# Nanobody variants against phosphoribosyl-AMP cyclohydrolase

A leucine set in a helix, with a glutamate beside it and a strand nearby, marks the site considered here on bacterial phosphoribosyl-AMP cyclohydrolase.

Target sequence: MREIRFDEHGLIPAIVQDARTGQVLTLAYMNRESLQKTLELGETVFWSRSRQQFWHKGETSGNTQRVVKIMLDCDGDALLVQVIPAGPACHTGAVSCFFEELEGE

Starting nanobody: QLQLVETGGGLVKPGGSLRLSCVVSGFEMSLLLLAWVRQAPGKELEWVSSIIPLGDTTYYEDSVKGRFTISTDNAKNTLYLQMSSLKPEDTAVYYCARAIGTMRGYDYWGQGTQVTVSS

Predicted complex (target, then binder):
């Protein structure tokens, strides 16, 4: 049986993906309690490392992320959270926080 | 590919007990919100109980509180409903289901198991 492996700070990275398009929207962190809240609400609740508090995505703006499925990676130390977003995932207003390519040389 | 399979239904006299089982496959149980939902003949679906195995958080419909106990055994990938002090009004088909949050519908269902409480 696979266990959910939180890191030494009690956190697990969560990759958020649009369930309809397959687009990766953001990477954020959860602790056990924020994952519990996510399951209870059916919407993503992250743990803000900088603010040391829960972050219910879209609670104020309405840009919530309705959870369809949560998957655990093969080592049990990362989550894939598939969602239906109500609006932009990024604070910049972009659909995804991943919008700039790194240039190779 | 989440699959839910119920067993343990049957005929029982009033005041009796039954234990329903739901084997969960194709997904990690600790990442689910699971529920028992029942339907009596000619009636609408009625939520009975829910569990979030991650935090061992349980919820019960008022009429079953103190009589029914929801639990999981993660080693066996199995959800249970221990029913006691059974009444004729508990007669129904009992379904194991995955909820999409506590205030939303269910998107995966088992086949159901019949519970009949009768003299």
């Amino acid at each position: 049986m696979r266990e959910i492996r939180f890191d030494e700070h009690g956190l697990i990275p969560a990759i958020v993906q649009d369930a309809r398009t397959g687009q990766v929207l953001t990477l954020a962190y959860m602790n056990r309690e924020s994952l519990q809240k996510t399951l209870e609400l059916g919407e993503t609740v992250f743990w803000s490392r900088s603010r040391q508090q829960f972050w219910h995505k879209g609670e104020t703006s309405g840009n919530t992320q309705r959870v369809v499925k949560i998957m655990l990676d093969c080592d049990g130390d990362a989550l894939l959270v598939q969602v239906i977003p109500a609006g932009p995932a990024c604070h910049t207003g972009a659909v995804s926080c991943f919008f700039e390519e790194l240039e190779g040389e | 590919q989440l699959q839910l399979v119920e067993t343990g239904g049957g005929l029982v006299k009033p005041g009796g007990s039954l234990r329903l089982s739901c084997v969960v496959s194709g997904f990690e149980m600790s990442l689910l919100l699971l529920a028992w939902v029942r339907q009596a003949p000619g009636k609408e679906l009625e939520w009975v109980s829910s569990i979030i195995p991650l935090g061992d958080t349980t919820y019960y419909e008022d009429s079953v509180k103190g009589r029914f106990t929801i639990s999981t055994d993660n080693a066996k990938n199995t959800l249970y409903l221990q029913m006691s002090s059974l009444k004729p009004e508990d007669t129904a088909v009992y379904y194991c289901a995955r909820a999409i949050g506590t205030m939303r519908g269910y998107d995966y269902w088992g086949q159901g198991t019949q519970v009949t409480v009768s003299s």

All structures and binding outcomes are computed, and none has been checked by experiment. Residues are numbered sequentially along each chain, without an antibody numbering scheme. Each candidate changes the template, meaning the best nanobody so far, and is compared with it.

## CDR1 and the start of CDR2

The starting nanobody cannot be placed reliably on the target, so its contacts are unknown. The first candidate, L31Q, replaces a CDR1 leucine with a polar amide and is predicted to weaken binding. Its placement is also uncertain, leaving lost hydrophobic surface as a tentative explanation.

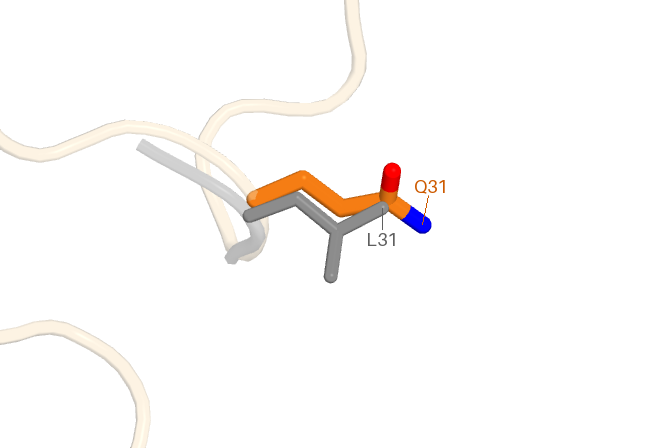
L31Q, with the old binder overlaid on the new pose, shows the old side chain in gray and the new in orange, with no target residue (blue elsewhere) near enough to draw. Here and below, any dashes link polar atoms that lie close in one sampled model; some don't hold up in repeat predictions, and the text doesn't count them.

L33S exchanges another CDR1 leucine for a small hydroxyl side chain. Predicted binding weakens, and no dependable contacts emerge to explain why.

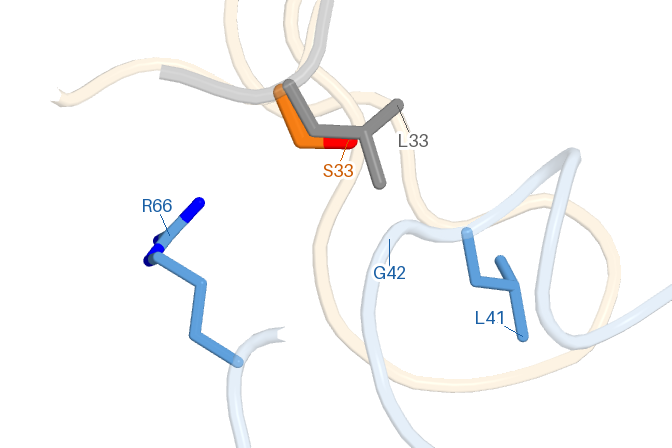
L33S near target Leu41, Gly42 and Arg66, with the old binder overlaid on the new pose.

The next candidate shrinks two adjacent leucines through L31S and L32V. The pair is predicted to weaken binding. The complex remains unresolved, and the two effects cannot be separated.

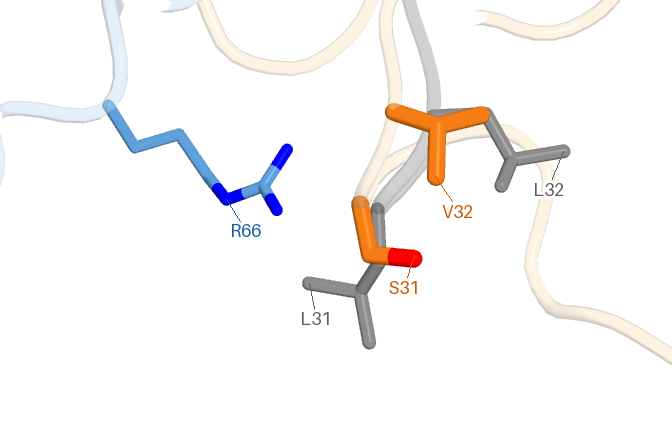
L31S and L32V near target Arg66, with the old binder overlaid on the new pose.

L31I with L33F alters the shape of two side chains while keeping both nonpolar. Predicted binding stays about the same, so the template is retained. Although the pose is still uncertain, comparison with the polar replacements suggests that hydrophobic character matters more here than exact shape.

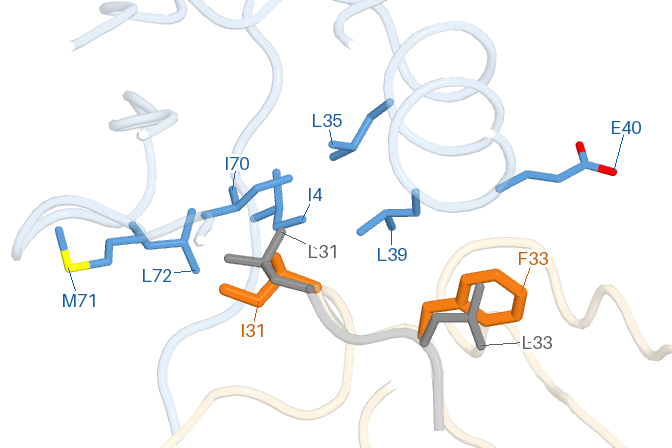
L31I and L33F with target residues including Ile4, Leu39, Ile70 and Met71.

In CDR2, I52S replaces a branched hydrocarbon with serine. This is predicted to weaken binding. Removing nonpolar bulk may be responsible, but there is no reliable pose to support the idea.

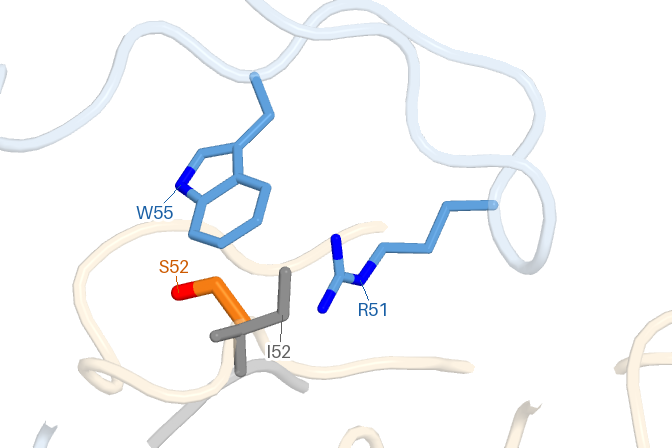
I52S near target Arg51 and Trp55, with the old binder overlaid on the new pose.

S30D puts a carboxylate in place of a CDR1 hydroxyl. It is predicted to strengthen binding and becomes the template. The nanobody now has a credible pose, in which Asp30 only grazes target Ile4 and Leu39. Such faint contacts do not explain the gain, though an effect on loop shape is possible.

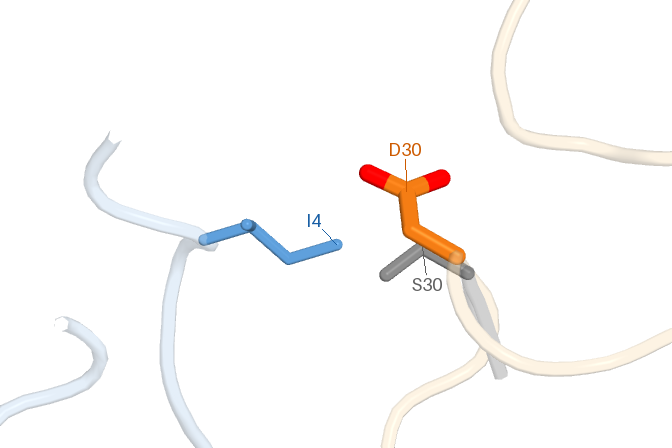
S30D beside target Ile4.

## CDR1 and CDR3 across the target's N-terminus, helix and strand

L32K and I100L change a CDR1 leucine that brushes target Leu39 and a CDR3 isoleucine that brushes target Val67. Together they are predicted to weaken binding greatly, and the pose becomes unreliable again. A lysine charge may be costly beside nonpolar residues, but the altered branching at position 100 could also contribute.

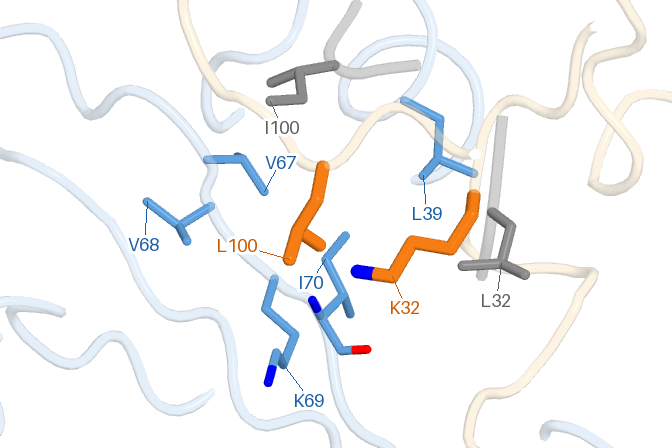
L32K and I100L overlaid on the earlier pose, near target Leu39 and Val67 through Ile70.

E28N shortens and neutralizes a CDR1 glutamate in marginal contact with target Arg2. Predicted binding strengthens, and the change is carried forward. Asn28 rests against target Met1 and hydrogen-bonds to the backbone of Arg2, suggesting that a short amide suits this chain end better than a charge does. Elsewhere, binder Arg104 gains packing against target Arg66, while binder Phe27 loses its packing with target Met71.

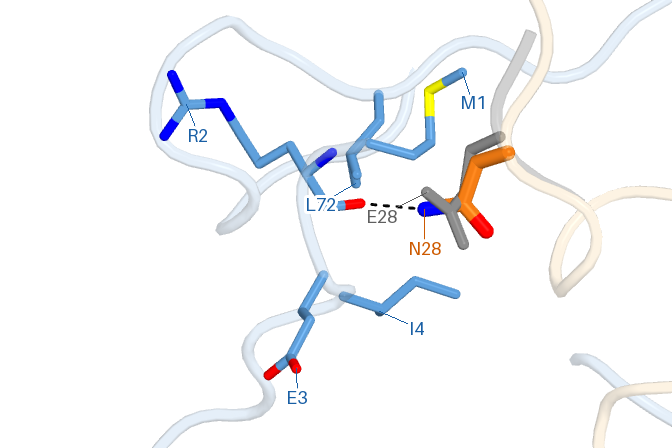
E28N with target Met1, Arg2, Glu3, Ile4 and Leu72.

I100V removes one carbon from an isoleucine that now lies against target Val68. Predicted binding is essentially unchanged, and the template keeps Ile100. Val100 only skims target Val67, so the lost packing probably contributes little.

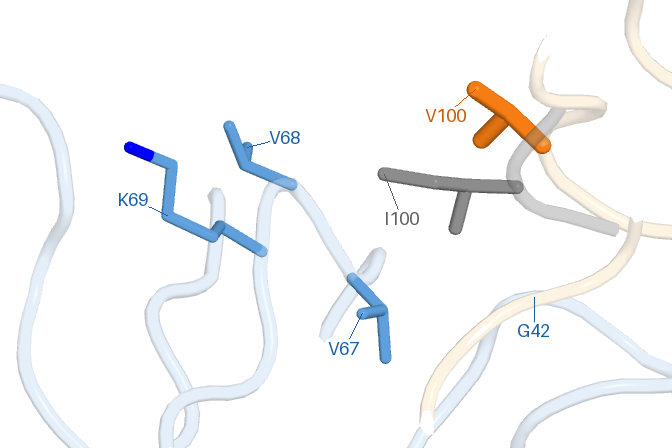
I100V with target Gly42, Val67, Val68 and Lys69.

T102P replaces a CDR3 threonine that lies against target Glu40 and hydrogen-bonds to its backbone, partly through its own main chain. The change is predicted to weaken binding. Pro102 contacts target Leu41 instead, and the bonds to Glu40 disappear. Proline lacks a backbone NH and restricts the loop, either of which could prevent this pairing.

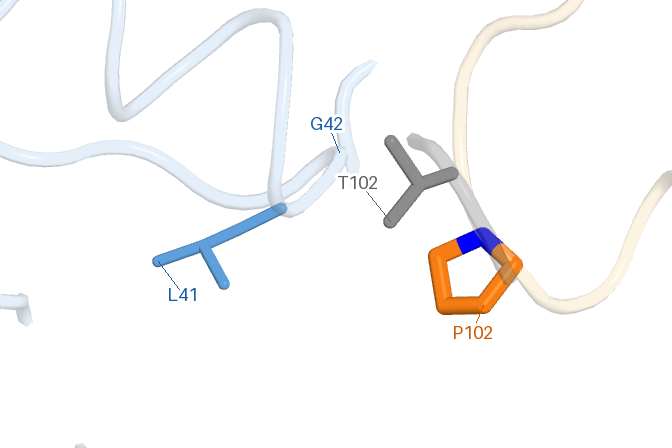
T102P near target Leu41 and Gly42, with the old binder overlaid on the new pose.

L32Y places a phenol ring where leucine just reaches target Leu39. This candidate is predicted to strengthen binding and takes over as the template. Tyr32 hydrogen-bonds to the backbone of target Ile70, plausibly because it offers both reach and a hydroxyl.

The surrounding contacts also shift. Binder Leu54 and Ile100 settle against target Leu39, and Ile100 also meets target Lys69. Binder Leu31 loses its packing with target Leu72, and Leu54 loses a backbone hydrogen bond to target Gln36.

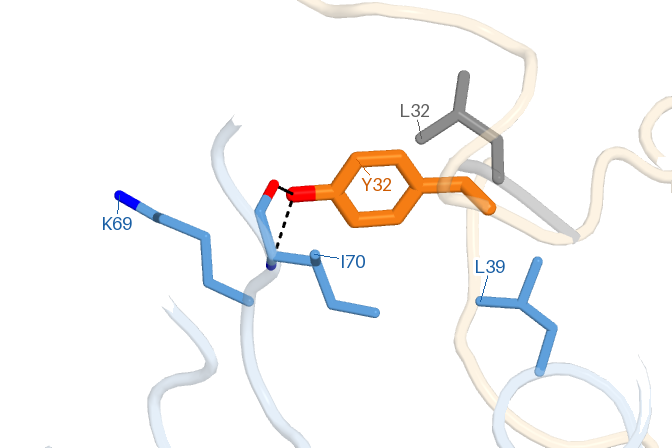
L32Y with target Leu39, Lys69 and Ile70.

## Around the end of the target helix

A99G with T102R changes an alanine with no persistent target contact and the threonine bonded to target Glu40. Stronger binding is predicted, and both changes join the template. Arg102 keeps the main-chain bond to Glu40 but loses threonine's other contacts, while Gly99 has no steady partner. The contacts do not account for the gain, and neither change can be credited alone.

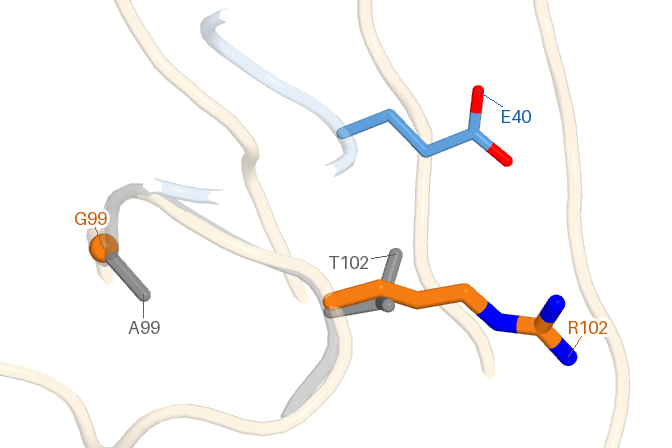
A99G and T102R with target Glu40.

M103R and R104G move a positive charge one position along CDR3. Met103 has no lasting contact, whereas Arg104 forms a salt bridge with target Glu43 and lies against the like-charged target Arg66. Predicted binding holds roughly level, and the template stands. Neither new residue engages the target steadily, so relief of repulsion may offset the lost salt bridge.

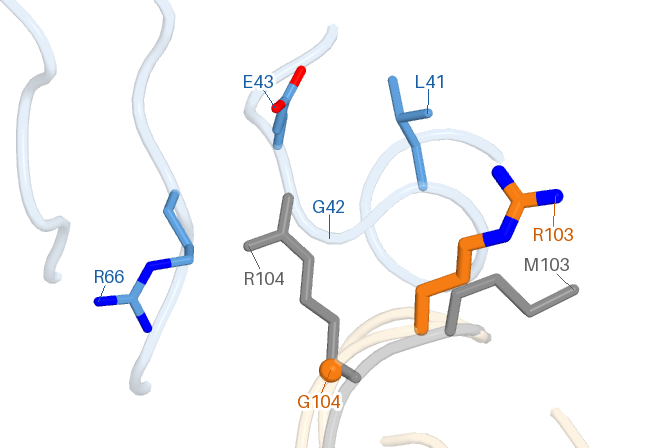
M103R and R104G with target Leu41, Gly42, Glu43 and Arg66.

D30M with R102P replaces the aspartate grazing target Ile4 and Leu39 and the arginine whose backbone pairs with target Glu40. The combination is predicted to weaken binding sharply. Met30 makes the same faint contacts, while Pro102 touches Glu40 without the hydrogen bond. Binder Tyr59 loses its bond and packing with Glu40, and Ile100 leaves target Lys69, although Arg104 gains a bond to the backbone of target Leu41. Proline is a likely contributor, given T102P, but losing Asp30 may add to the cost.

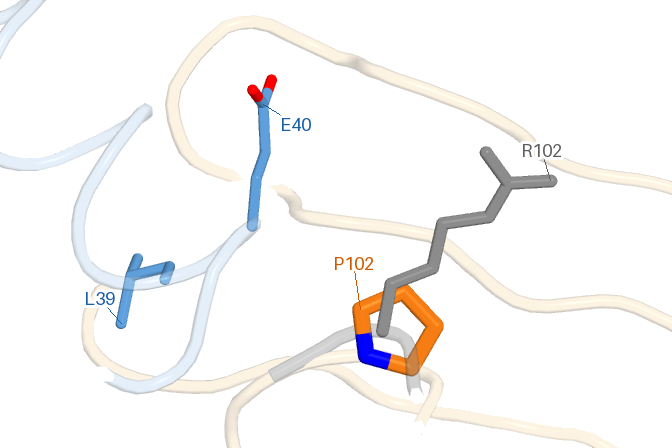
R102P with target Leu39 and Glu40.

## The helix face and neighboring strand

I100V is now applied to a template in which Ile100 fits against target Leu39, Val67, Lys69 and Ile70. Little difference in binding is predicted, and isoleucine stays. Valine retains the contacts with Leu39 and Val67, which suggests that these are sufficient.

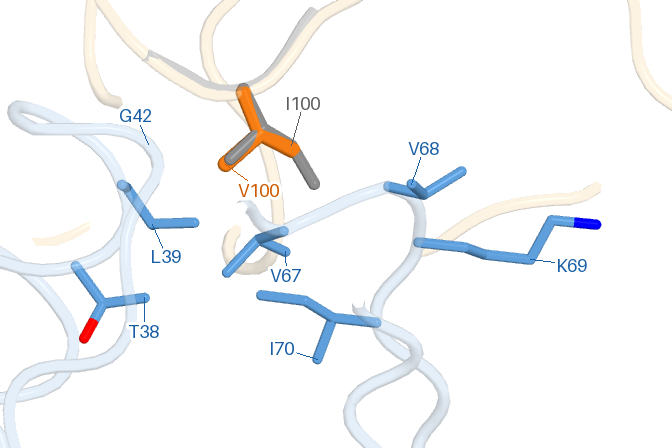
I100V with target Thr38, Leu39, Gly42 and Val67 through Ile70.

I100T introduces a hydroxyl into the same cluster of contacts. It is predicted to weaken binding. Thr100 touches target Val67 and bonds to its backbone, and binder Tyr32 gains packing with target Lys69. However, position 100 no longer packs against target Leu39, binder Gly101 loses its backbone bond to that residue, and binder Tyr59 disengages from target Glu40. Since similarly sized valine is tolerated, polarity is the likely problem.

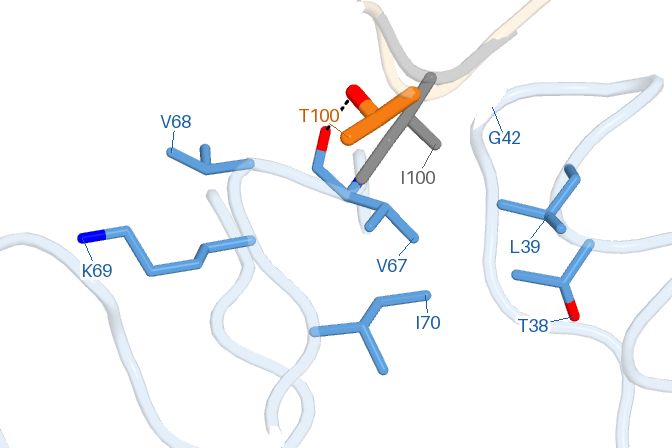
I100T with target Thr38, Leu39, Gly42 and Val67 through Ile70.

G55S adds a side chain to a CDR2 glycine that lightly touches target Gln36. Predicted binding is about the same, and the change is not adopted. Ser55 sits more fully against Gln36, apparently to little benefit.

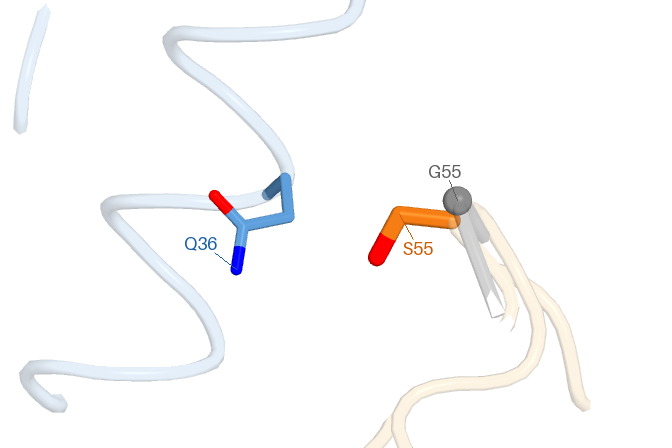
G55S beside target Gln36.

## The whole interface

The best design carries E28N, S30D, L32Y, A99G and T102R. Its interface is modelled with confidence, and it is predicted to bind far more strongly than the start.

Final sequence: QLQLVETGGGLVKPGGSLRLSCVVSGFNMDLYLLAWVRQAPGKELEWVSSIIPLGDTTYYEDSVKGRFTISTDNAKNTLYLQMSSLKPEDTAVYYCARGIGRMRGYDYWGQGTQVTVSS

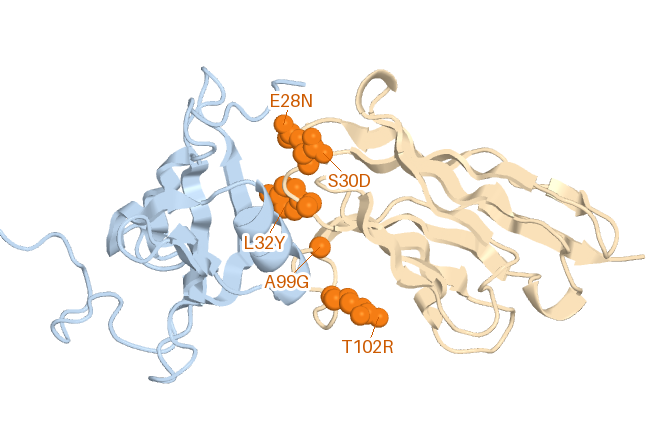
The final complex, with the target in pale blue, the binder in pale orange and side chains that differ from the start as orange spheres.

The predictions favor nonpolar packing around target Leu39, supplied by binder Ile52, Leu54 and Ile100, with valine an acceptable alternative at 100. Binder Leu31 extends this surface to target Ile4, Ile70 and Met71.

They also favor hydrogen bonds to the target's backbone: from a short amide at binder position 28 to Arg2, from tyrosine at 32 to Ile70, and from the main chain at 101 and 102 to Leu39 and Glu40. Binder Tyr59 adds a bond to Glu40. Asp30 and the Gly99–Arg102 pair are preferred in the binder for reasons the contacts leave open, while the Arg104 salt bridge appears dispensable, at least with arginine at 103.

The predictions disfavor proline at binder position 102, the polar replacements tried at 31, 33, 52 and 100, and lysine at 32 combined with leucine at 100.